The target is the GrdX protein from Aerococcaceae.

Target sequence: MEYLIVSNNAFVKAKYQSLQFVEGDFYQVLIVARDRIHRGWRLVSHPLPASIRMMYSPIRSIILAKEPHSSATLLIEQSIDSYLRTMGQRQPDYRNLADYQTIDFELLQACIADLTTNIE

Starting nanobody, numbered sequentially along the chain: QVQLVESGGGLVQAGGSLRLSCAASGFTRRIYVMAWFRRAPGKEREFVAAIFSASGLTYYTDSVKGRFTISRDHAKNTVSLQMNSLRPEDTAVYYCARATNPYGWRRPDGYDYWGQGTRVTVSA

Here is the predicted structure of the unmutated complex.
Amino acid sequence: MEYLIVSNNAFVKAKYQSLQFVEGDFYQVLIVARDRIHRGWRLVSHPLPASIRMMYSPIRSIILAKEPHSSATLLIEQSIDSYLRTMGQRQPDYRNLADYQTIDFELLQACIADLTTNIE
Amino acid sequence: QVQLVESGGGLVQAGGSLRLSCAASGFTRRIYVMAWFRRAPGKEREFVAAIFSASGLTYYTDSVKGRFTISRDHAKNTVSLQMNSLRPEDTAVYYCARATNPYGWRRPDGYDYWGQGTRVTVSA
């Protein structure tokens, strides 16, 4: 399975070769991920965090898998809409950037470990 | 049935060293944060150090940077705190803590499980 990480996290950039690094914030990561999904990728990880606290993070990492015949865009489009409803009138929390980078990297590492350990 | 057990506390002169250990048992999740907190007499628990299970990243409160080292042994399911160049202000009860959710890892209320604590006394 071919994977691609779409991320604006410098900790992730420092570690992974299969990376599309994004200049910008969380919203721009969502847009780049959406564009990749339209070009034959599917979501492996949910585009939005499970925690409302992390919605304020300027940092996001998303894992995609190569899926040339996929046309499933509903989840990423709903996620973008949800992000804009939640954060459209708010500012990302840049005061805690390093903590957000740490948490994002931890969750990404955990997801990647699950993919490689639980190969079914 | 889940348990955290600290050991390694004691009395030491300023400038000395101690190594604290925290044995974890009954836990099955491999994604967690382990941390050390301390409580000096008359004060609230304060963050000392943390280690993240998946990334291996470590963090320290400013007053212990360069003197304390947190480490983890996956095989033994233990977390250790090597404390060097100890000072009287390091005197406290040291607690091992574990969170399954990485959010709020700098604060005590972000942790789900706690050990009973081990006393460290640093004499002048």

All structures and changes in binding described here are computational predictions, not experimental observations.

## Mutant 1: S55T+L57M

The binder's Ser55 hydrogen-bonds to target Glu106 and touches target Phe105, while Leu57, also in CDR2, rests on target Phe11, Thr102 and Phe105. With both swapped, the modelled interface deteriorates sharply, and the starting design remains the incumbent. No reliable pose emerges, so the contacts cannot show which swap is responsible.

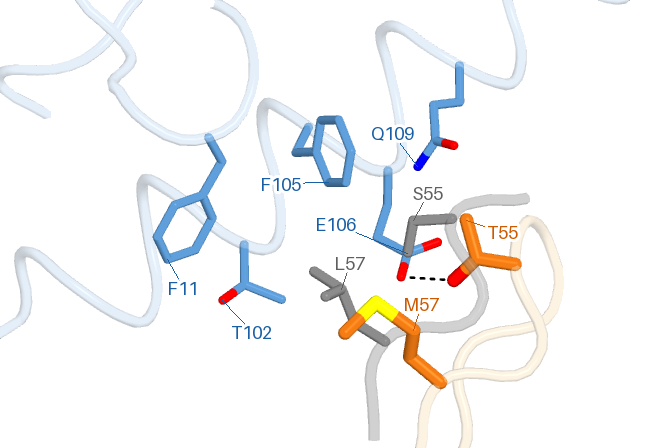
S55T+L57M near target Phe11, Thr102, Phe105 and Glu106, with old side chains gray, new ones orange and target residues blue. Here and below, any dashes link polar atoms that lie close in one sampled model; the discussion ignores those that don't recur across predictions.

## Mutant 2: L57I+Y103F

Leu57 is swapped again, along with CDR3's Tyr103, which lies against target Ser51, Met54 and Ile103. This mutant scores above the incumbent and replaces it. Ile57 keeps leucine's partners, and Phe103 meets target Arg53, Tyr100 and Ile103. Losing the hydroxyl may let the ring settle into a partly nonpolar patch, though either swap could supply the gain.

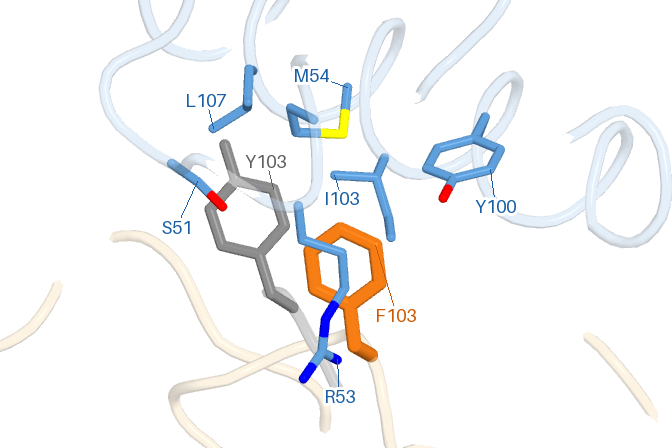
Y103F among target Ser51, Arg53, Met54, Tyr100 and Ile103.

## Mutant 3: S53Y

Ser53 in CDR2 holds target Glu106 through backbone and side-chain hydrogen bonds. Tyrosine here scores far below the incumbent. The binder can no longer be placed with confidence, probably because a large ring does not fit where the loop closes around the glutamate.

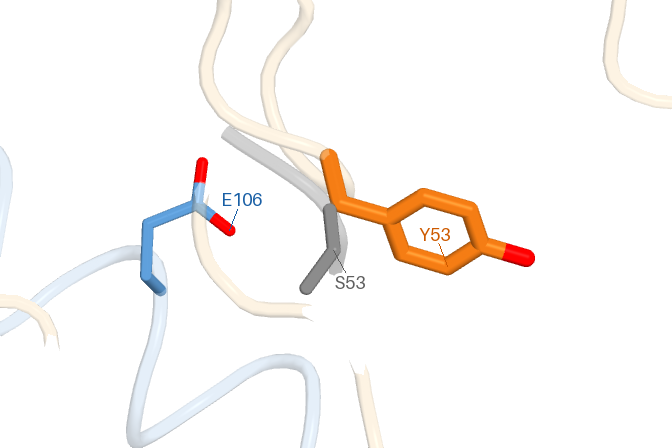
S53Y beside target Glu106.

## Mutant 4: R30H+I57Y

CDR1's Arg30 forms a salt bridge with target Asp114, and the binder's Ile57 sits on target Phe11, Thr102 and Phe105. The modelled interface deteriorates badly, leaving no dependable pose. Histidine, shorter and mostly neutral, is unlikely to keep the bridge, and tyrosine may crowd its patch, but the two effects cannot be separated.

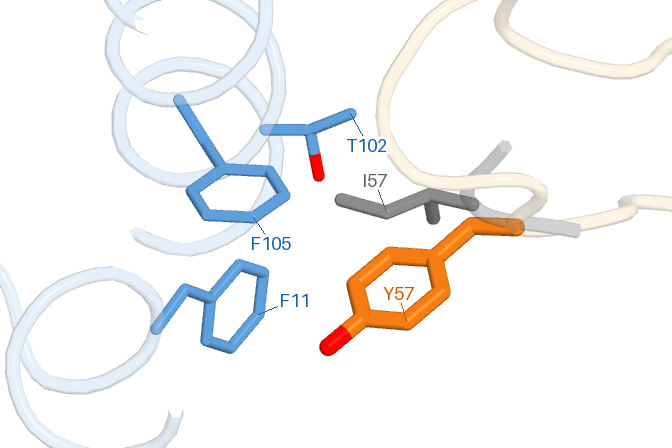
I57Y against target Phe11, Thr102 and Phe105.

## Mutant 5: I31Y+R106N

Ile31 in CDR1 touches target Ala110, and Arg106 in CDR3 pairs with target Asp99. The mutant lands far below the incumbent, and its placement is uncertain. Asparagine cannot replace the charge pair, which is one plausible cause; added bulk at binder position 31 is another.

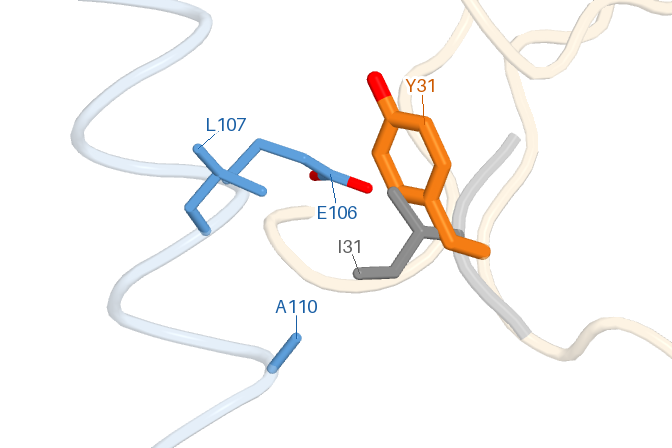
I31Y, overlaid on the earlier design's pose, near target Glu106, Leu107 and Ala110.

## Mutant 6: S53T+I57T

Threonine replaces both Ser53, which bonds to target Glu106, and Ile57, which covers target Phe11, Thr102 and Phe105. A large deterioration follows, with no settled pose in the model. A branched side chain may distort the loop at 53, or a smaller, more polar one at 57 may cover the target's rings poorly.

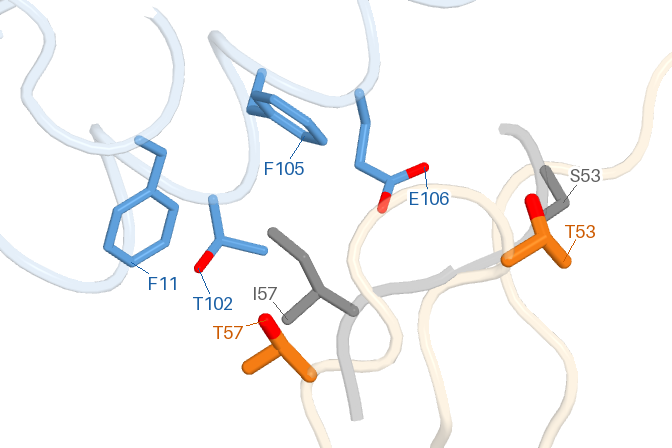
S53T+I57T with target Phe11, Thr102, Phe105 and Glu106.

## Mutant 7: I31V+Y32F

In CDR1, Ile31 contacts target Ala110, while Tyr32 only grazes target Glu106. The modelled interface improves, and both swaps carry forward. Val31 makes no lasting contact, but Phe32 lies against target Glu106, Leu107 and Ala110, and the binder's Arg30 also reaches Ala110. Target Glu106 loses its side-chain bond from Ser53 and its packing against Ala54. The more hydrophobic ring seems to fit the helix well enough to outweigh these losses, although Y32F is not tested alone.

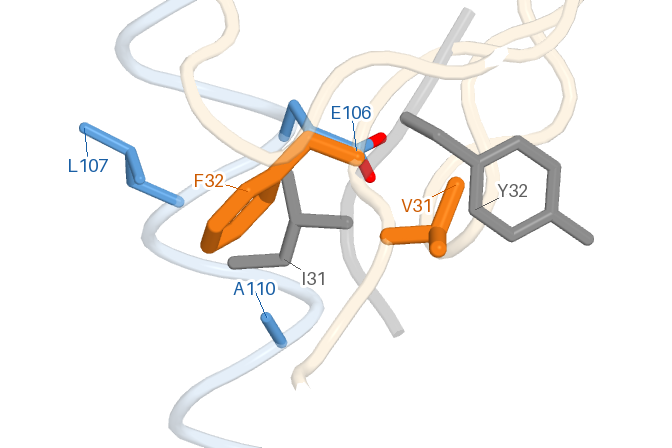
I31V+Y32F beside target Glu106, Leu107 and Ala110.

## Mutant 8: W105F

In the incumbent, CDR3's Trp105 merely brushes target Asp99. Phenylalanine scores above it and is kept. The new ring packs against target Asp99 and Ile103, suggesting that the smaller aromatic seats more easily. Elsewhere, the binder's Tyr59 gains packing and a hydrogen bond with target Asp99, its Phe103 reaches target Leu107, and its Ile57 slips off target Phe105.

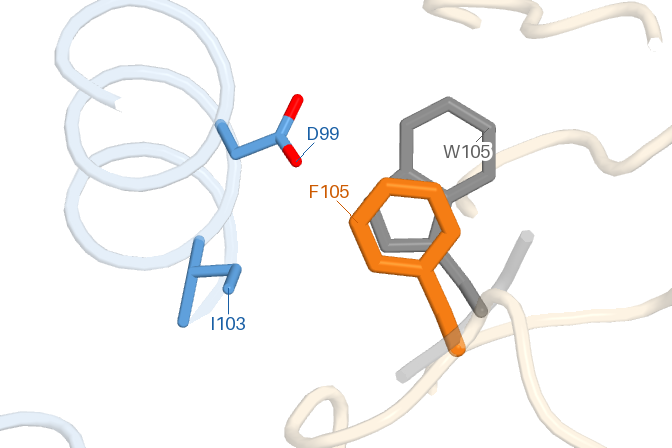
W105F next to target Asp99 and Ile103.

## Mutant 9: S55T+R107S

The binder's Ser55 bonds to target Glu106 and touches target Phe105, while CDR3's Arg107 sits near the likewise positive target Arg53. The pair of swaps scores far below the incumbent. Thr55 keeps serine's hydrogen bonds, Ser107 has no stable partner, and the binder's Phe105 loses target Ile103. These changes hardly explain so large a drop, especially with a likely repulsion removed. Mutant 1 shares S55T, which casts suspicion on that swap without isolating it.

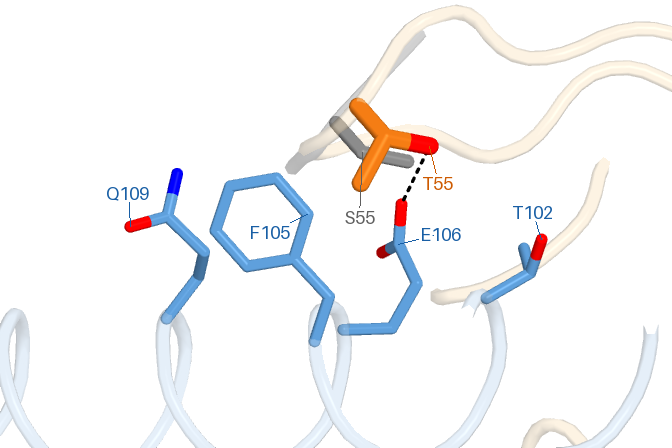
S55T near target Thr102, Phe105, Glu106 and Gln109.

## Mutant 10: A54Y+Y59M+T100L

In CDR2, Ala54 makes a backbone hydrogen bond to target Glu106 and touches Gln109, and Tyr59 bonds to target Asp99 and Thr102. CDR3's Thr100 has no regular target contact. Together the swaps improve the modelled interface, giving a new incumbent.

Tyr54 retains the backbone bond and stretches over target Glu106, Gln109, Ala110 and Ala113. Met59 gives up tyrosine's hydrogen bonds, and Leu100 stays unengaged. The binder's Ile57 regains target Phe105, while its Arg30 leaves target Ala110. Wider coverage of the helix by Tyr54 is the likeliest benefit, though the swaps arrive together.

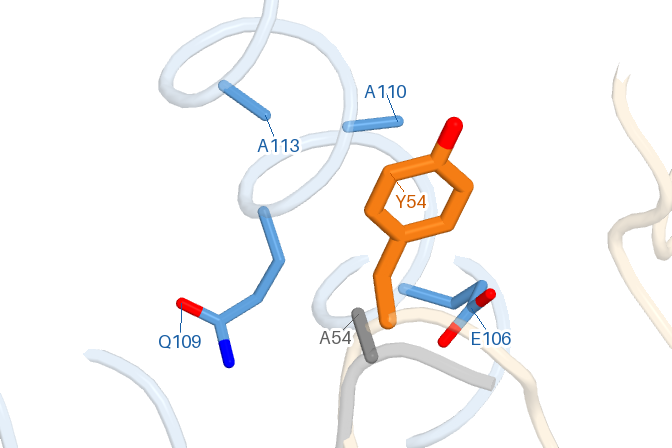
A54Y along target Glu106, Gln109, Ala110 and Ala113.

## Mutant 11: Y54H

The binder's Tyr54 spans the target helix from Glu106 to Ala113. Histidine scores about level with it, so the incumbent stays. His54 loses target Ala113 but adds a hydrogen bond to Glu106, perhaps an even trade.

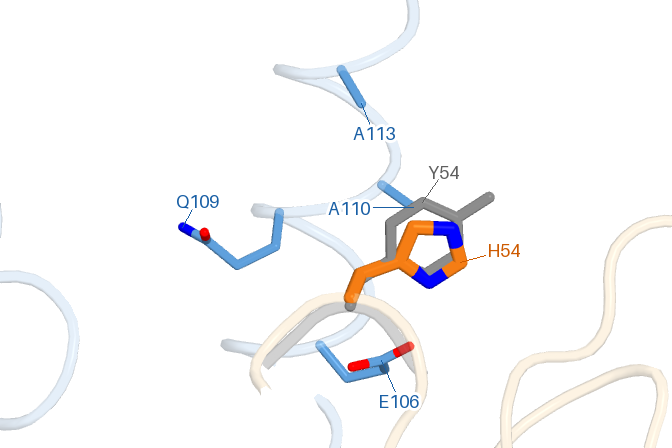
Y54H with target Glu106, Gln109, Ala110 and Ala113.

## Mutant 12: Y54I+F105R

Two binder rings are swapped: Tyr54, on the target helix around Gln109, and Phe105, on target Asp99 and Ile103. The modelled interface deteriorates steeply, and no trustworthy pose remains. Branched isoleucine may suit the CDR2 turn poorly, and arginine may be a poor cover for target Ile103 despite the nearby aspartate.

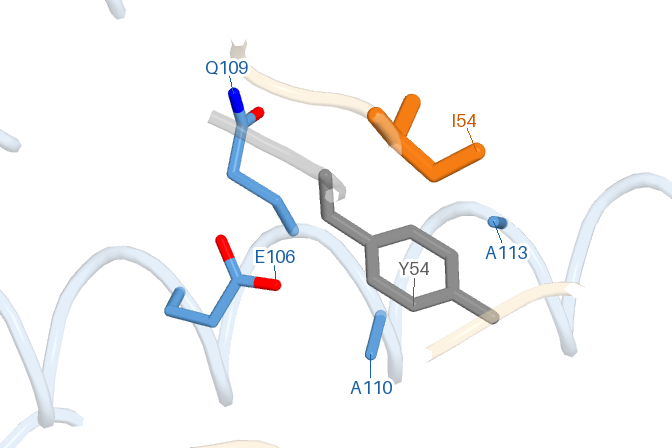
Y54I, overlaid on the earlier design's pose, near target Glu106, Gln109, Ala110 and Ala113.

## Mutant 13: Y54F

This swap removes only the hydroxyl from the binder's Tyr54, which contacts target Glu106, Gln109, Ala110 and Ala113. The result is essentially a tie, and tyrosine stays. Phe54 keeps all those partners except Ala113, and the binder's Pro102 picks up target Glu106. Taken with histidine, this suggests that a flat ring matters more here than its polar group.

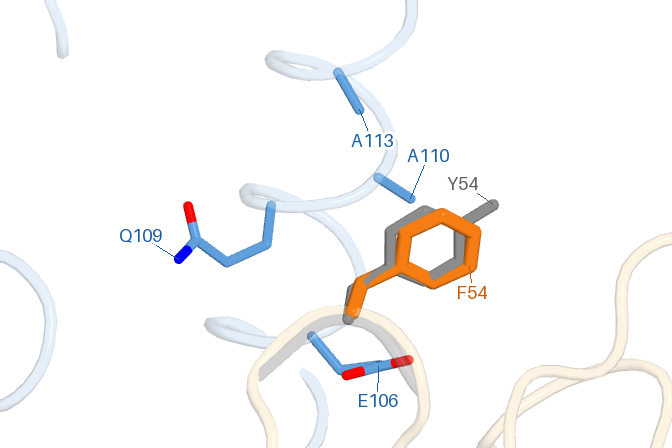
Y54F against target Glu106, Gln109, Ala110 and Ala113.

## Mutant 14: F32L+Y54A+I57R

On the binder, Phe32 touches target Glu106 and Ala110, Tyr54 reaches along the helix to target Ala113, and Ile57 meets target Phe11, Thr102 and Phe105. The mutant scores below the incumbent. Leu32 retains only Ala110, and Ala54 only Gln109 and its backbone bond. Arg57 hydrogen-bonds to target Thr102 and still touches Phe11, but loses target Phe105. Thinner packing at all three sites probably outweighs the added bond.

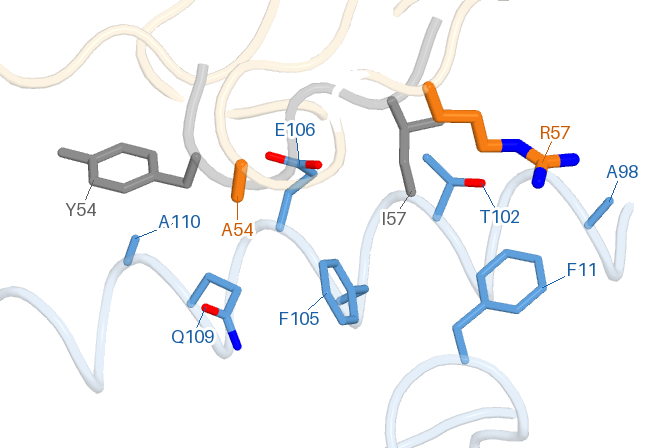
Y54A+I57R near target Phe11, Thr102, Phe105, Glu106, Gln109 and Ala110.

## Mutant 15: S55D+R106Y

The binder's Ser55 bonds to target Glu106, and its Arg106 both leans on and charge-pairs with target Asp99. Swapping them puts the mutant far below the incumbent, without a credible pose. Aspartate would set a negative charge beside the glutamate, and tyrosine cannot form the salt bridge; either could account for the loss.

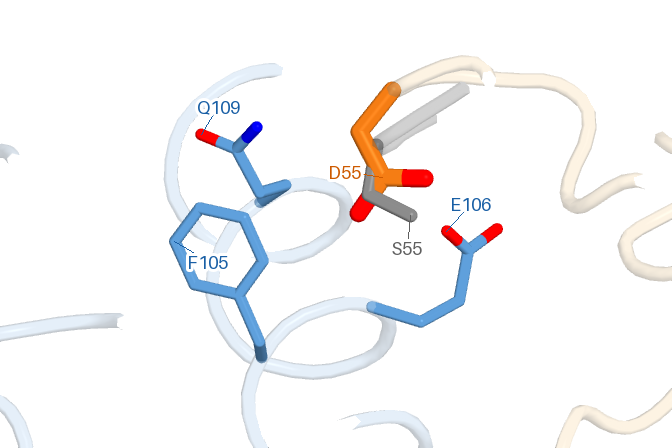
S55D, overlaid on the earlier design's pose, beside target Phe105, Glu106 and Gln109.

## Mutant 16: S53D+S55D

Both CDR2 serines hydrogen-bond to target Glu106, Ser53 now only through the backbone. With two aspartates, the modelled interface deteriorates severely. The binder has no well-defined placement, most likely because the acidic loop repels the glutamate it previously held.

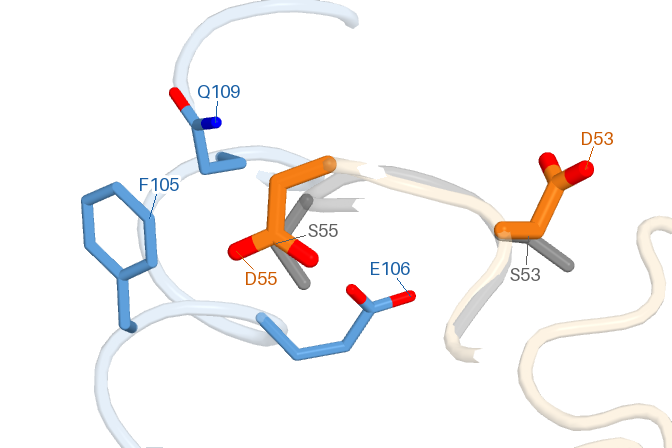
S53D+S55D, overlaid on the earlier design's pose, around target Phe105, Glu106 and Gln109.

## The final design and the target's preferences

Mutant 10 is the best design overall, carrying I31V+Y32F+A54Y+L57I+Y59M+T100L+Y103F+W105F. It scores far above the start, and its interface is predicted with confidence.

Final sequence: QVQLVESGGGLVQAGGSLRLSCAASGFTRRVFVMAWFRRAPGKEREFVAAIFSYSGITMYTDSVKGRFTISRDHAKNTVSLQMNSLRPEDTAVYYCARALNPFGFRRPDGYDYWGQGTRVTVSA

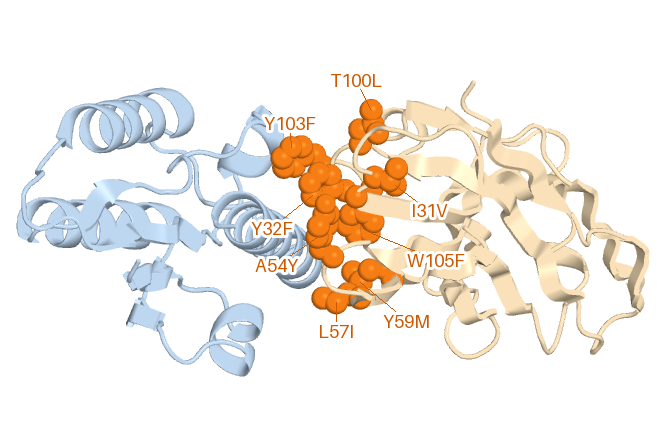
The whole final complex, with the target pale blue, the binder pale orange and side chains that differ from the start as orange spheres.

The predictions favor a binder that holds target Glu106 with hydrogen bonds from CDR2 positions 53 to 55. Serine is preferred at 53 and 55, with a ring at 54, where tyrosine, histidine and phenylalanine do about equally well.

Around that center, they favor moderately sized hydrophobic side chains. The binder's Ile57 covers target Phe11 and Phe105, its Phe32 meets target Ala110, and its Pro102, Phe103 and Phe105 gather around target Ile103. Arginines at binder positions 30 and 106 pair with target Asp114 and Asp99 at opposite ends of the helix.

The predictions argue most directly against bulk at binder position 53. On the weaker evidence of combined swaps, they also disfavor threonine or aspartate at 53 and 55, polar or bulky replacements at 57, removal of the rings at 32, 54 and 105, and loss of either salt-bridging arginine.